Substitutions in an antibody Fv against a Bacillaceae HSP20 family protein

Target, an HSP20 family protein from Bacillaceae (possibly one domain of it): MYYDSDHQFGSQRTSTVKHRNHQQKAVRTPRIDFVETENQYYIRLSIPGVKKENLEININQEGNLEIKGKVITILPENTKNIIFQEIYQGPFHRLIKIPNSIDKQSVQFSYNSGILEVSINKG

Starting antibody Fv: VH: QVQLVQSGAEVKKPGASVKVSCKGSGYTFTYYYMHWVRQAPGQRLEWIGEIRVADGETKYNQKFKGRVTLTVDISASTAYMELSSLRSEDTAVYYCARYIQDFTGGLTPDIWGQGTLVTVSS VL: DVVMTQSPLSLPVTPGEPASISCRSSQSLVTSNGNNLLNWYLQKPGQSPQLLIYGASNLDSGVPDRFSGSGSGTDFTLKISRVEAEDVGVYYCMQLLQTPPTFGQGTKVEIK

Predicted starting complex, target first:
Amino acid sequence: MYYDSDHQFGSQRTSTVKHRNHQQKAVRTPRIDFVETENQYYIRLSIPGVKKENLEININQEGNLEIKGKVITILPENTKNIIFQEIYQGPFHRLIKIPNSIDKQSVQFSYNSGILEVSINKG
Amino acid sequence: QVQLVQSGAEVKKPGASVKVSCKGSGYTFTYYYMHWVRQAPGQRLEWIGEIRVADGETKYNQKFKGRVTLTVDISASTAYMELSSLRSEDTAVYYCARYIQDFTGGLTPDIWGQGTLVTVSS
Amino acid sequence: DVVMTQSPLSLPVTPGEPASISCRSSQSLVTSNGNNLLNWYLQKPGQSPQLLIYGASNLDSGVPDRFSGSGSGTDFTLKISRVEAEDVGVYYCMQLLQTPPTFGQGTKVEIK
Repeated sequence: MYYDSDHQFGSQRTSTVKHRNHQQKAVRTPRIDFVETENQYYIRLSIPGVKKENLEININQEGNLEIKGKVITILPENTKNIIFQEIYQGPFHRLIKIPNSIDKQSVQFSYNSGILEVSINKG
Repeated sequence: QVQLVQSGAEVKKPGASVKVSCKGSGYTFTYYYMHWVRQAPGQRLEWIGEIRVADGETKYNQKFKGRVTLTVDISASTAYMELSSLRSEDTAVYYCARYIQDFTGGLTPDIWGQGTLVTVSS
Repeated sequence: DVVMTQSPLSLPVTPGEPASISCRSSQSLVTSNGNNLLNWYLQKPGQSPQLLIYGASNLDSGVPDRFSGSGSGTDFTLKISRVEAEDVGVYYCMQLLQTPPTFGQGTKVEIK
């Protein structure tokens, strides 16, 4: 298992970053932009290194936007030593309460250059 | 269905401790924060603190710092609030509430437990 | 701490009539992005609090549209367009901008 010596926080809460004495497996909370236009909500998440097959985007049964998945790093087959490995790998999850009046059938997403973009039409 | 079910009423003497449990069901426990609030008779609702369920990170109201400890047991989907050195003014109903970030940036308590009456009497 | 002040503290109502509850904060509740971090809760008799409105004006899922919220900065209002018998209970506003988050005194709504 490969982590930098972190007090990693992608916390939704703006808490003080804490130093950990040993690594616990944590679910990363990707940073998010939430933007409103006349007819749509646009949501952007920074999730470098994800593949579409490892990405799930839903509006759950409570009406919340849920984005989850995992980042898997594949190293070269003949890797001898890992000297440093600081790029995040592992599960991620973002959950955000959104307005009631949306068109659930209109959810679209794209992923490019490490950014997930989600659009949702207003109802 | 999403529920938070709290442990039963407690009667304590001054100087004792109490530990209230809050079991979540119907949702993924580690995706949310747990918030603790109390209401003493005739008083406002009062925030005690919060815990990020995924990693146990806590934040406390300074009024309670040193006397309150929030913990979680992920395998049991249960959060705990322990309050020590009890005084008569700690008599209150204690609530757990999960919260979620909403799109306006607020951390919103959306589901509350049924409340646990803690009575501190001499 | 941010002081939240509700008015009235007791609100007898007749079913079918409108009702209005005021909440004022000692400090602005506006974020740098222009959002107002003010929630409304209803605690019906014998029940836990339930979320009605978040971010000043957004109805929670499943809340009837006879409820609405408005206001910005320091002055906020909850309205019920036509009060129904199941709307009785204690209404609370809650600010979420500053730590600790704080609540109003509550407004008891009851049938007269």

Binder residues are marked HC (heavy chain) or LC (light chain), and unmarked residues belong to the target. Numbering runs sequentially along each chain and follows no antibody scheme. All structures and effects on binding are computed from a model's assessment of the interface; none is measured.

The site centers on the target strand from His93 to Lys97 and the following loop through Asn100, with Phe34, Glu62 and Asn64 alongside. In the starting design, CDR-H3 lies against this strand, with HC Gln101 and HC Phe103 hydrogen bonding to Lys97 backbone to backbone. HC Tyr32 and HC Arg98 engage Glu62, while CDR-L2 meets Lys97 and Asn100. Each design is made from, and compared with, the best so far, called the incumbent.

Design 1 has lysine in place of HC Phe103 and tryptophan in place of LC Tyr54. The pair is predicted to be very damaging. In the incumbent, HC Phe103 rests against Phe34, Ile98 and Pro99, and the framework residue LC Tyr54 lies on Lys97 and hydrogen bonds to the Ile98 backbone. The variant cannot be placed reliably on the target. A charge in a nonpolar patch or a bulkier ring beside Lys97 could each be responsible.

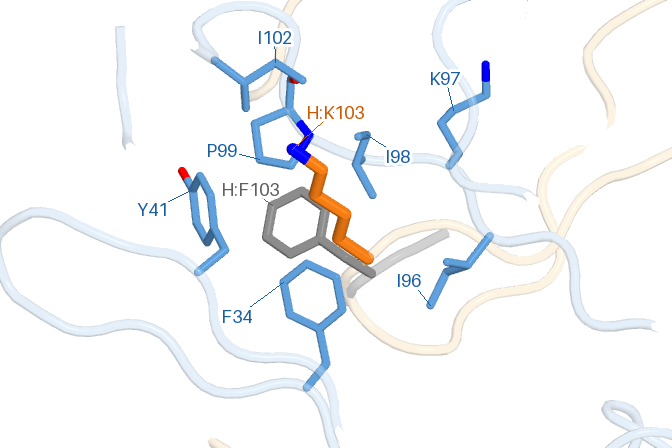
Lysine in place of HC Phe103, laid onto the earlier design's pose, with the old side chain gray, the new one orange and target residues including Phe34, Ile98 and Pro99 blue. Only one of the repeated predictions is pictured each time, with dashes for its possible hydrogen bonds; the text counts only contacts that most of the models share.

Design 2 puts tyrosine in place of LC Asn58, in CDR-L2. It scores above the incumbent and replaces it. Neither side chain holds a consistent contact with the target. The binder shifts, however, so that LC Thr31 and LC Leu37 meet Tyr2 and the LC Leu96 backbone bonds to that of Met1. Any benefit may therefore be indirect.

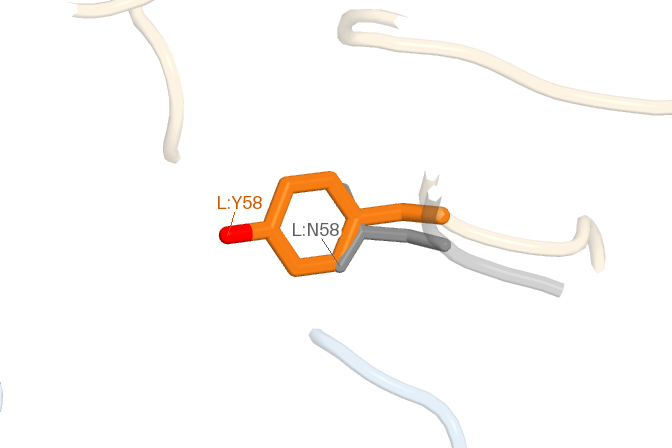
Tyrosine in place of LC Asn58, with no target residue near enough to draw.

Design 3, with alanine in place of HC Tyr99 in CDR-H3, is expected to help and becomes the incumbent. This position has no stable hold on the target before or after. The pose moves and the bond between LC Leu96 and Met1 disappears, suggesting that it was dispensable. A smaller side chain might let the loop settle differently, but the contacts do not explain the gain.

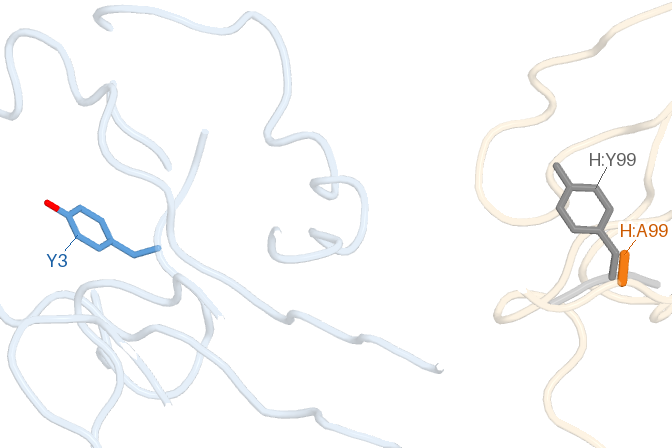
Alanine in place of HC Tyr99, shown with target Tyr3.

In design 4, phenylalanine stands in place of LC Tyr58. The calculation strongly disfavors it, and tyrosine stays. Only a hydroxyl is removed, and neither ring touches the target consistently. The binder shifts and the LC Asp60 backbone loses its hydrogen bond to Asn100. That loss may contribute, though why the hydroxyl matters so much is unclear.

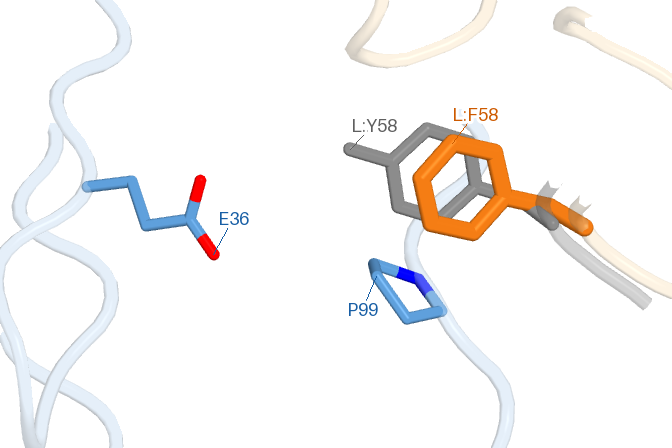
Phenylalanine in place of LC Tyr58, shown with target Glu36 and Pro99.

Design 5 combines isoleucine in place of HC Asp102 with glutamine in place of LC Ser61. It scores far below the incumbent. HC Asp102, in CDR-H3, lies against Lys97, while LC Ser61, in CDR-L2, only grazes Glu62 and Asn100. No dependable pose emerges for the variant. Losing an acid beside a lysine is a plausible cost, but the two substitutions cannot be separated.

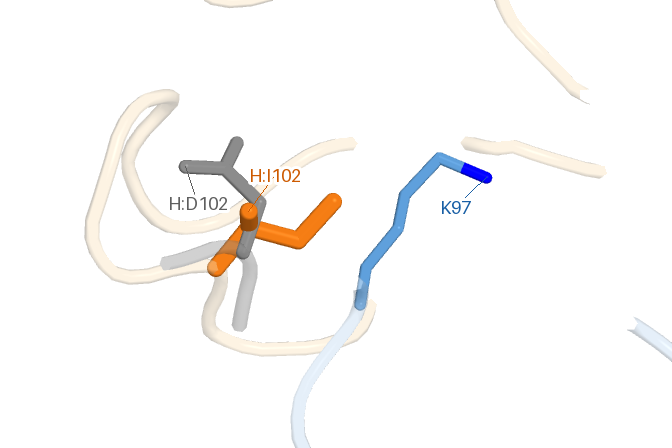
Isoleucine in place of HC Asp102, laid onto the earlier design's pose beside target Lys97.

Design 6 has alanine in place of HC Asp110, at the base of CDR-H3, and is expected to hurt. The aspartate sits near Glu62, another negative charge, so removing it might seem a relief. Alanine makes no lasting contact, and the pose shifts to bring HC Ile100 against Ile96. These changes do not account for the result. Perhaps the aspartate helps shape the loop, and that outweighs the repulsion.

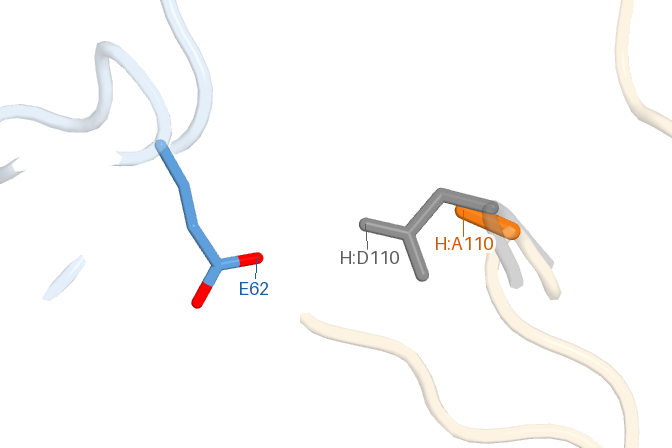
Alanine in place of HC Asp110, shown with target Glu62.

Design 7 carries glutamate in place of HC Gln101 and leucine in place of LC Ser32. The combination is predicted to be advantageous, and both pass into the new incumbent. The glutamine hydrogen bonds to Arg94 and touches Ile96. In a shifted pose, the glutamate gives up Ile96, forms a salt bridge with Arg94 and keeps the backbone bond to Lys97. LC position 32, in CDR-L1, has no regular partner either way. Pairing the arginine with an acid of nearly the same shape as glutamine is the likelier explanation, although neither substitution is tested alone.

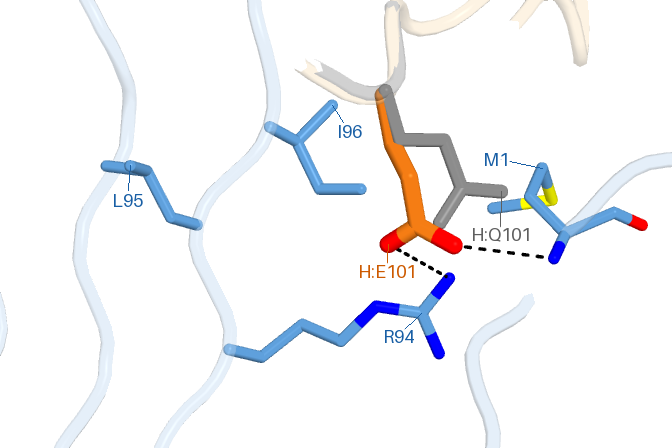
Glutamate in place of HC Gln101, with the old binder laid onto the new pose near target Arg94, Leu95 and Ile96.

Design 8 puts aspartate in place of HC Glu57, in CDR-H2. This is predicted to be tolerated, with no real gain, so the incumbent stands. The glutamate touches Lys18 in the starting design but has no persistent contact in the incumbent. The pose moves, yet the shorter acid also finds no partner, which fits the level result.

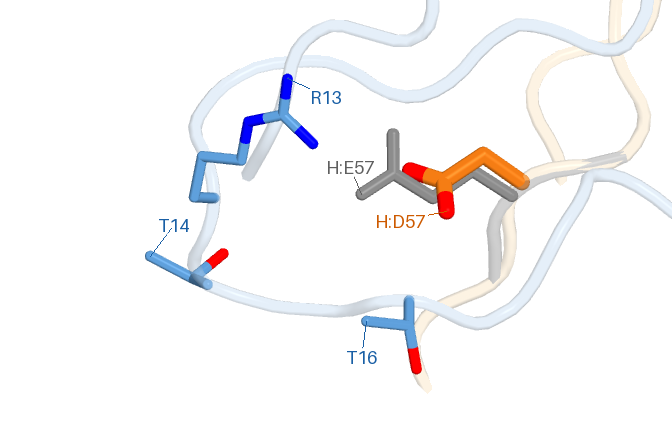
Aspartate in place of HC Glu57, shown with target Arg13, Thr14 and Thr16.

Design 9, with leucine in place of HC Phe103, is predicted to be very harmful. Leucine keeps the backbone bond to Lys97 and still meets Phe34 and Pro99, but no longer reaches Ile98. As the binder moves, HC Val2 touches Glu62, HC Asp110 forms a salt bridge with Lys97 and LC Tyr58 hydrogen bonds to Glu36, while the LC Leu59 backbone lets go of Asn100. The added contacts apparently cannot offset a poorer fit in the nonpolar patch.

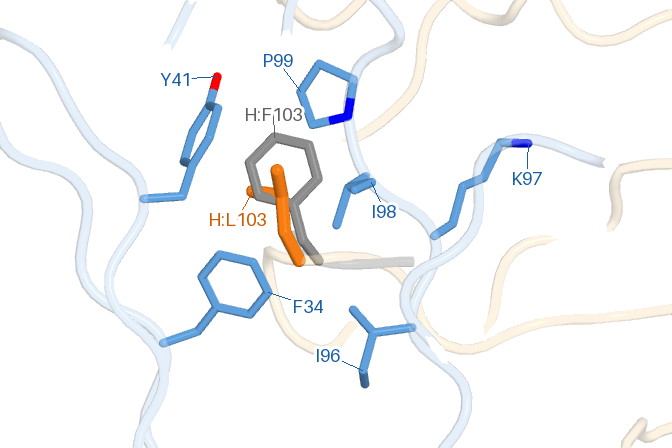
Leucine in place of HC Phe103, among target residues including Phe34, Ile98 and Pro99.

Design 10 has tyrosine in place of HC Phe103 and scores far below the incumbent. The pose shifts, and tyrosine, like leucine, retains Phe34, Pro99 and the Lys97 backbone bond while losing Ile98. Its hydroxyl may be too long or too polar for the space. Together these variants suggest that the patch selects for phenylalanine's particular shape, since being hydrophobic or aromatic is not enough.

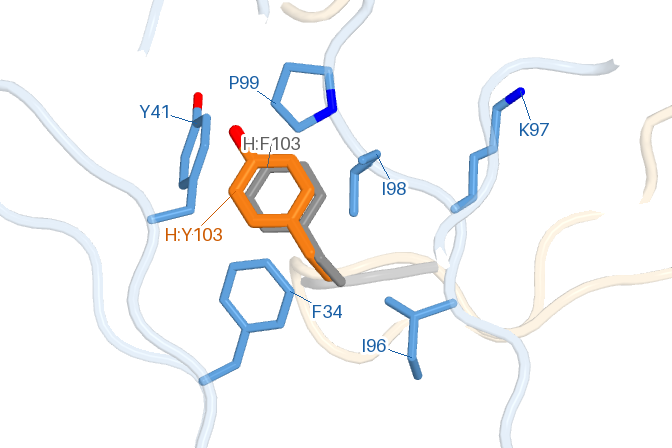
Tyrosine in place of HC Phe103, among target residues including Phe34, Tyr41, Ile98 and Pro99.

Design 11 introduces tyrosine in place of HC Ile100, in CDR-H3. It is heavily disfavored by the calculation. Isoleucine nestles against Asn64, Leu95 and Lys97, whereas the variant's placement is too uncertain to assign contacts. The long, rigid ring probably crowds a spot suited to a compact aliphatic side chain.

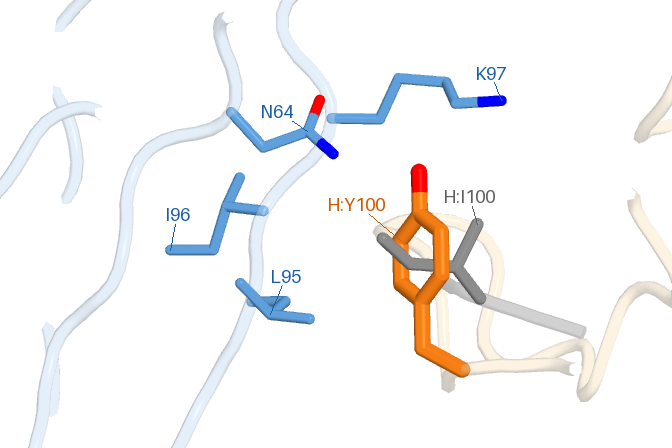
Tyrosine in place of HC Ile100, shown with target Asn64, Leu95, Ile96 and Lys97.

In design 12, lysine stands in place of LC Thr99, in CDR-L3. It scores about level with the incumbent and is not carried forward. Although the pose changes, neither residue engages the target steadily, so the added charge seems to have little to act on.

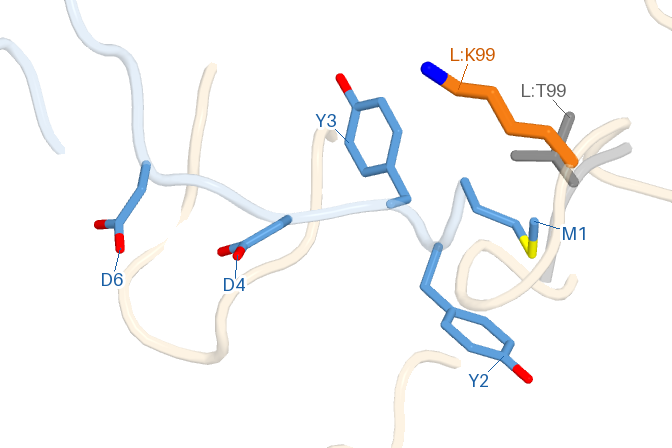
Lysine in place of LC Thr99, shown with target residues including Tyr2, Asp4 and Asp6.

Design 13 pairs tyrosine in place of HC Arg98 with lysine in place of LC Thr99. It is expected to hurt badly. The arginine, at the start of CDR-H3, forms a salt bridge with Glu62, while tyrosine finds no stable partner. In the shifted pose, HC Tyr32 also loses its hydrogen bond to Glu62, and HC Asp110 leaves that acid's vicinity to pair with Lys97. The LC lysine again lacks a steady contact and is neutral alone, so the HC substitution is the likely cause, presumably by releasing Glu62.

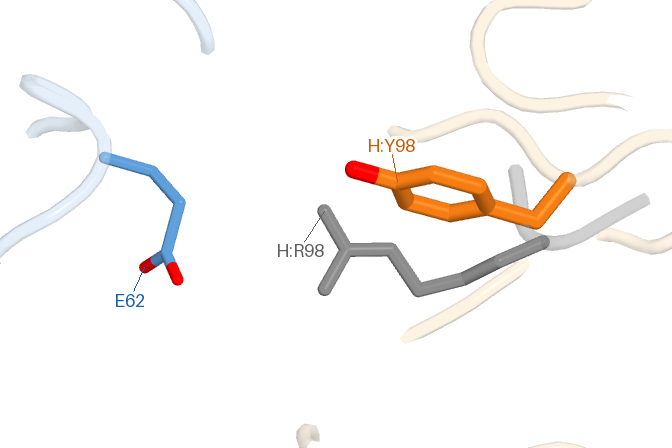
Tyrosine in place of HC Arg98, shown with target Glu62.

Design 14 puts proline in place of HC Thr58, in CDR-H2. It is predicted to be harmless but no better, and threonine stays. The pose shifts, with neither residue in sustained contact with the target. Proline restricts the backbone, but this peripheral position appears to accommodate it.

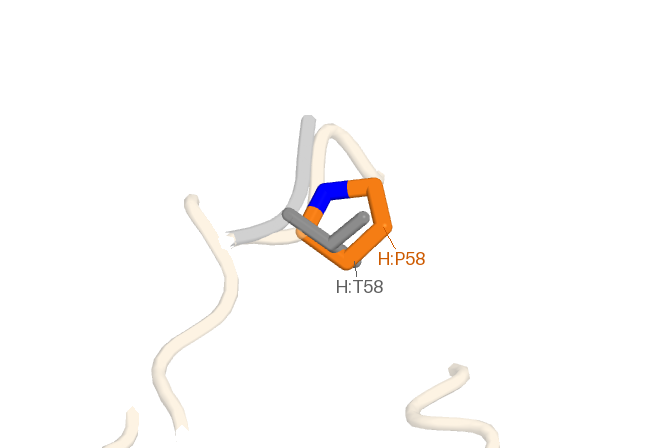
Proline in place of HC Thr58, with the old binder laid onto the new pose and no target residue near enough to draw.

The best overall is design 7, which scores far above the start and has a confidently predicted interface. It carries tyrosine in place of LC Asn58, alanine in place of HC Tyr99, glutamate in place of HC Gln101 and leucine in place of LC Ser32. In its modelled complex, LC Tyr58 rests against Pro99.

Final sequence: VH: QVQLVQSGAEVKKPGASVKVSCKGSGYTFTYYYMHWVRQAPGQRLEWIGEIRVADGETKYNQKFKGRVTLTVDISASTAYMELSSLRSEDTAVYYCARAIEDFTGGLTPDIWGQGTLVTVSS VL: DVVMTQSPLSLPVTPGEPASISCRSSQSLVTLNGNNLLNWYLQKPGQSPQLLIYGASYLDSGVPDRFSGSGSGTDFTLKISRVEAEDVGVYYCMQLLQTPPTFGQGTKVEIK

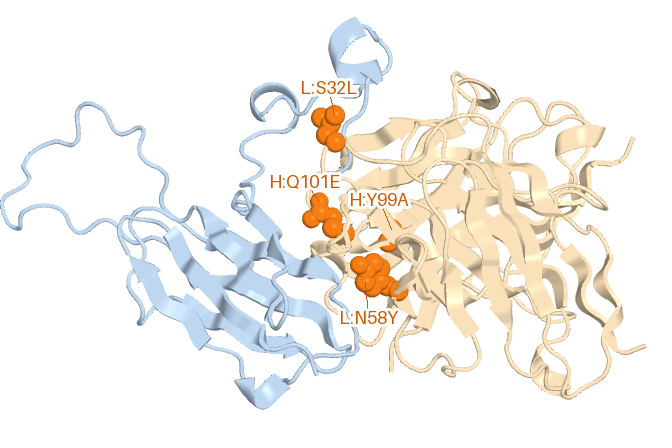
The whole final complex, with the target pale blue, the binder pale orange and side chains that differ from the start as orange spheres.

For this target, the predictions favor a CDR-H3 that pairs with the Lys97 backbone and fits its side chains closely to the surrounding surface. That means phenylalanine at HC 103 against Phe34, Ile98 and Pro99, and a compact hydrophobe such as isoleucine at HC 100 against Leu95. They also favor complementary charges: arginine at HC 98 for Glu62, supported by HC Tyr32, and probably glutamate at HC 101 for Arg94. HC Asp102, LC Tyr54 and LC Asp60 surround Lys97, and the CDR-L2 backbone holds Asn100, though their individual contributions are untested.

Tyrosine at LC 58, alanine at HC 99 and aspartate at HC 110 are preferred over the alternatives tried, for reasons the contacts leave open. The substitutions at HC 57, HC 58 and LC 99 make little difference. The predictions argue against even conservative replacements of HC Phe103, a large ring at HC 100, losing the positive charge facing Glu62, and removing HC Asp110 merely because a like charge lies nearby.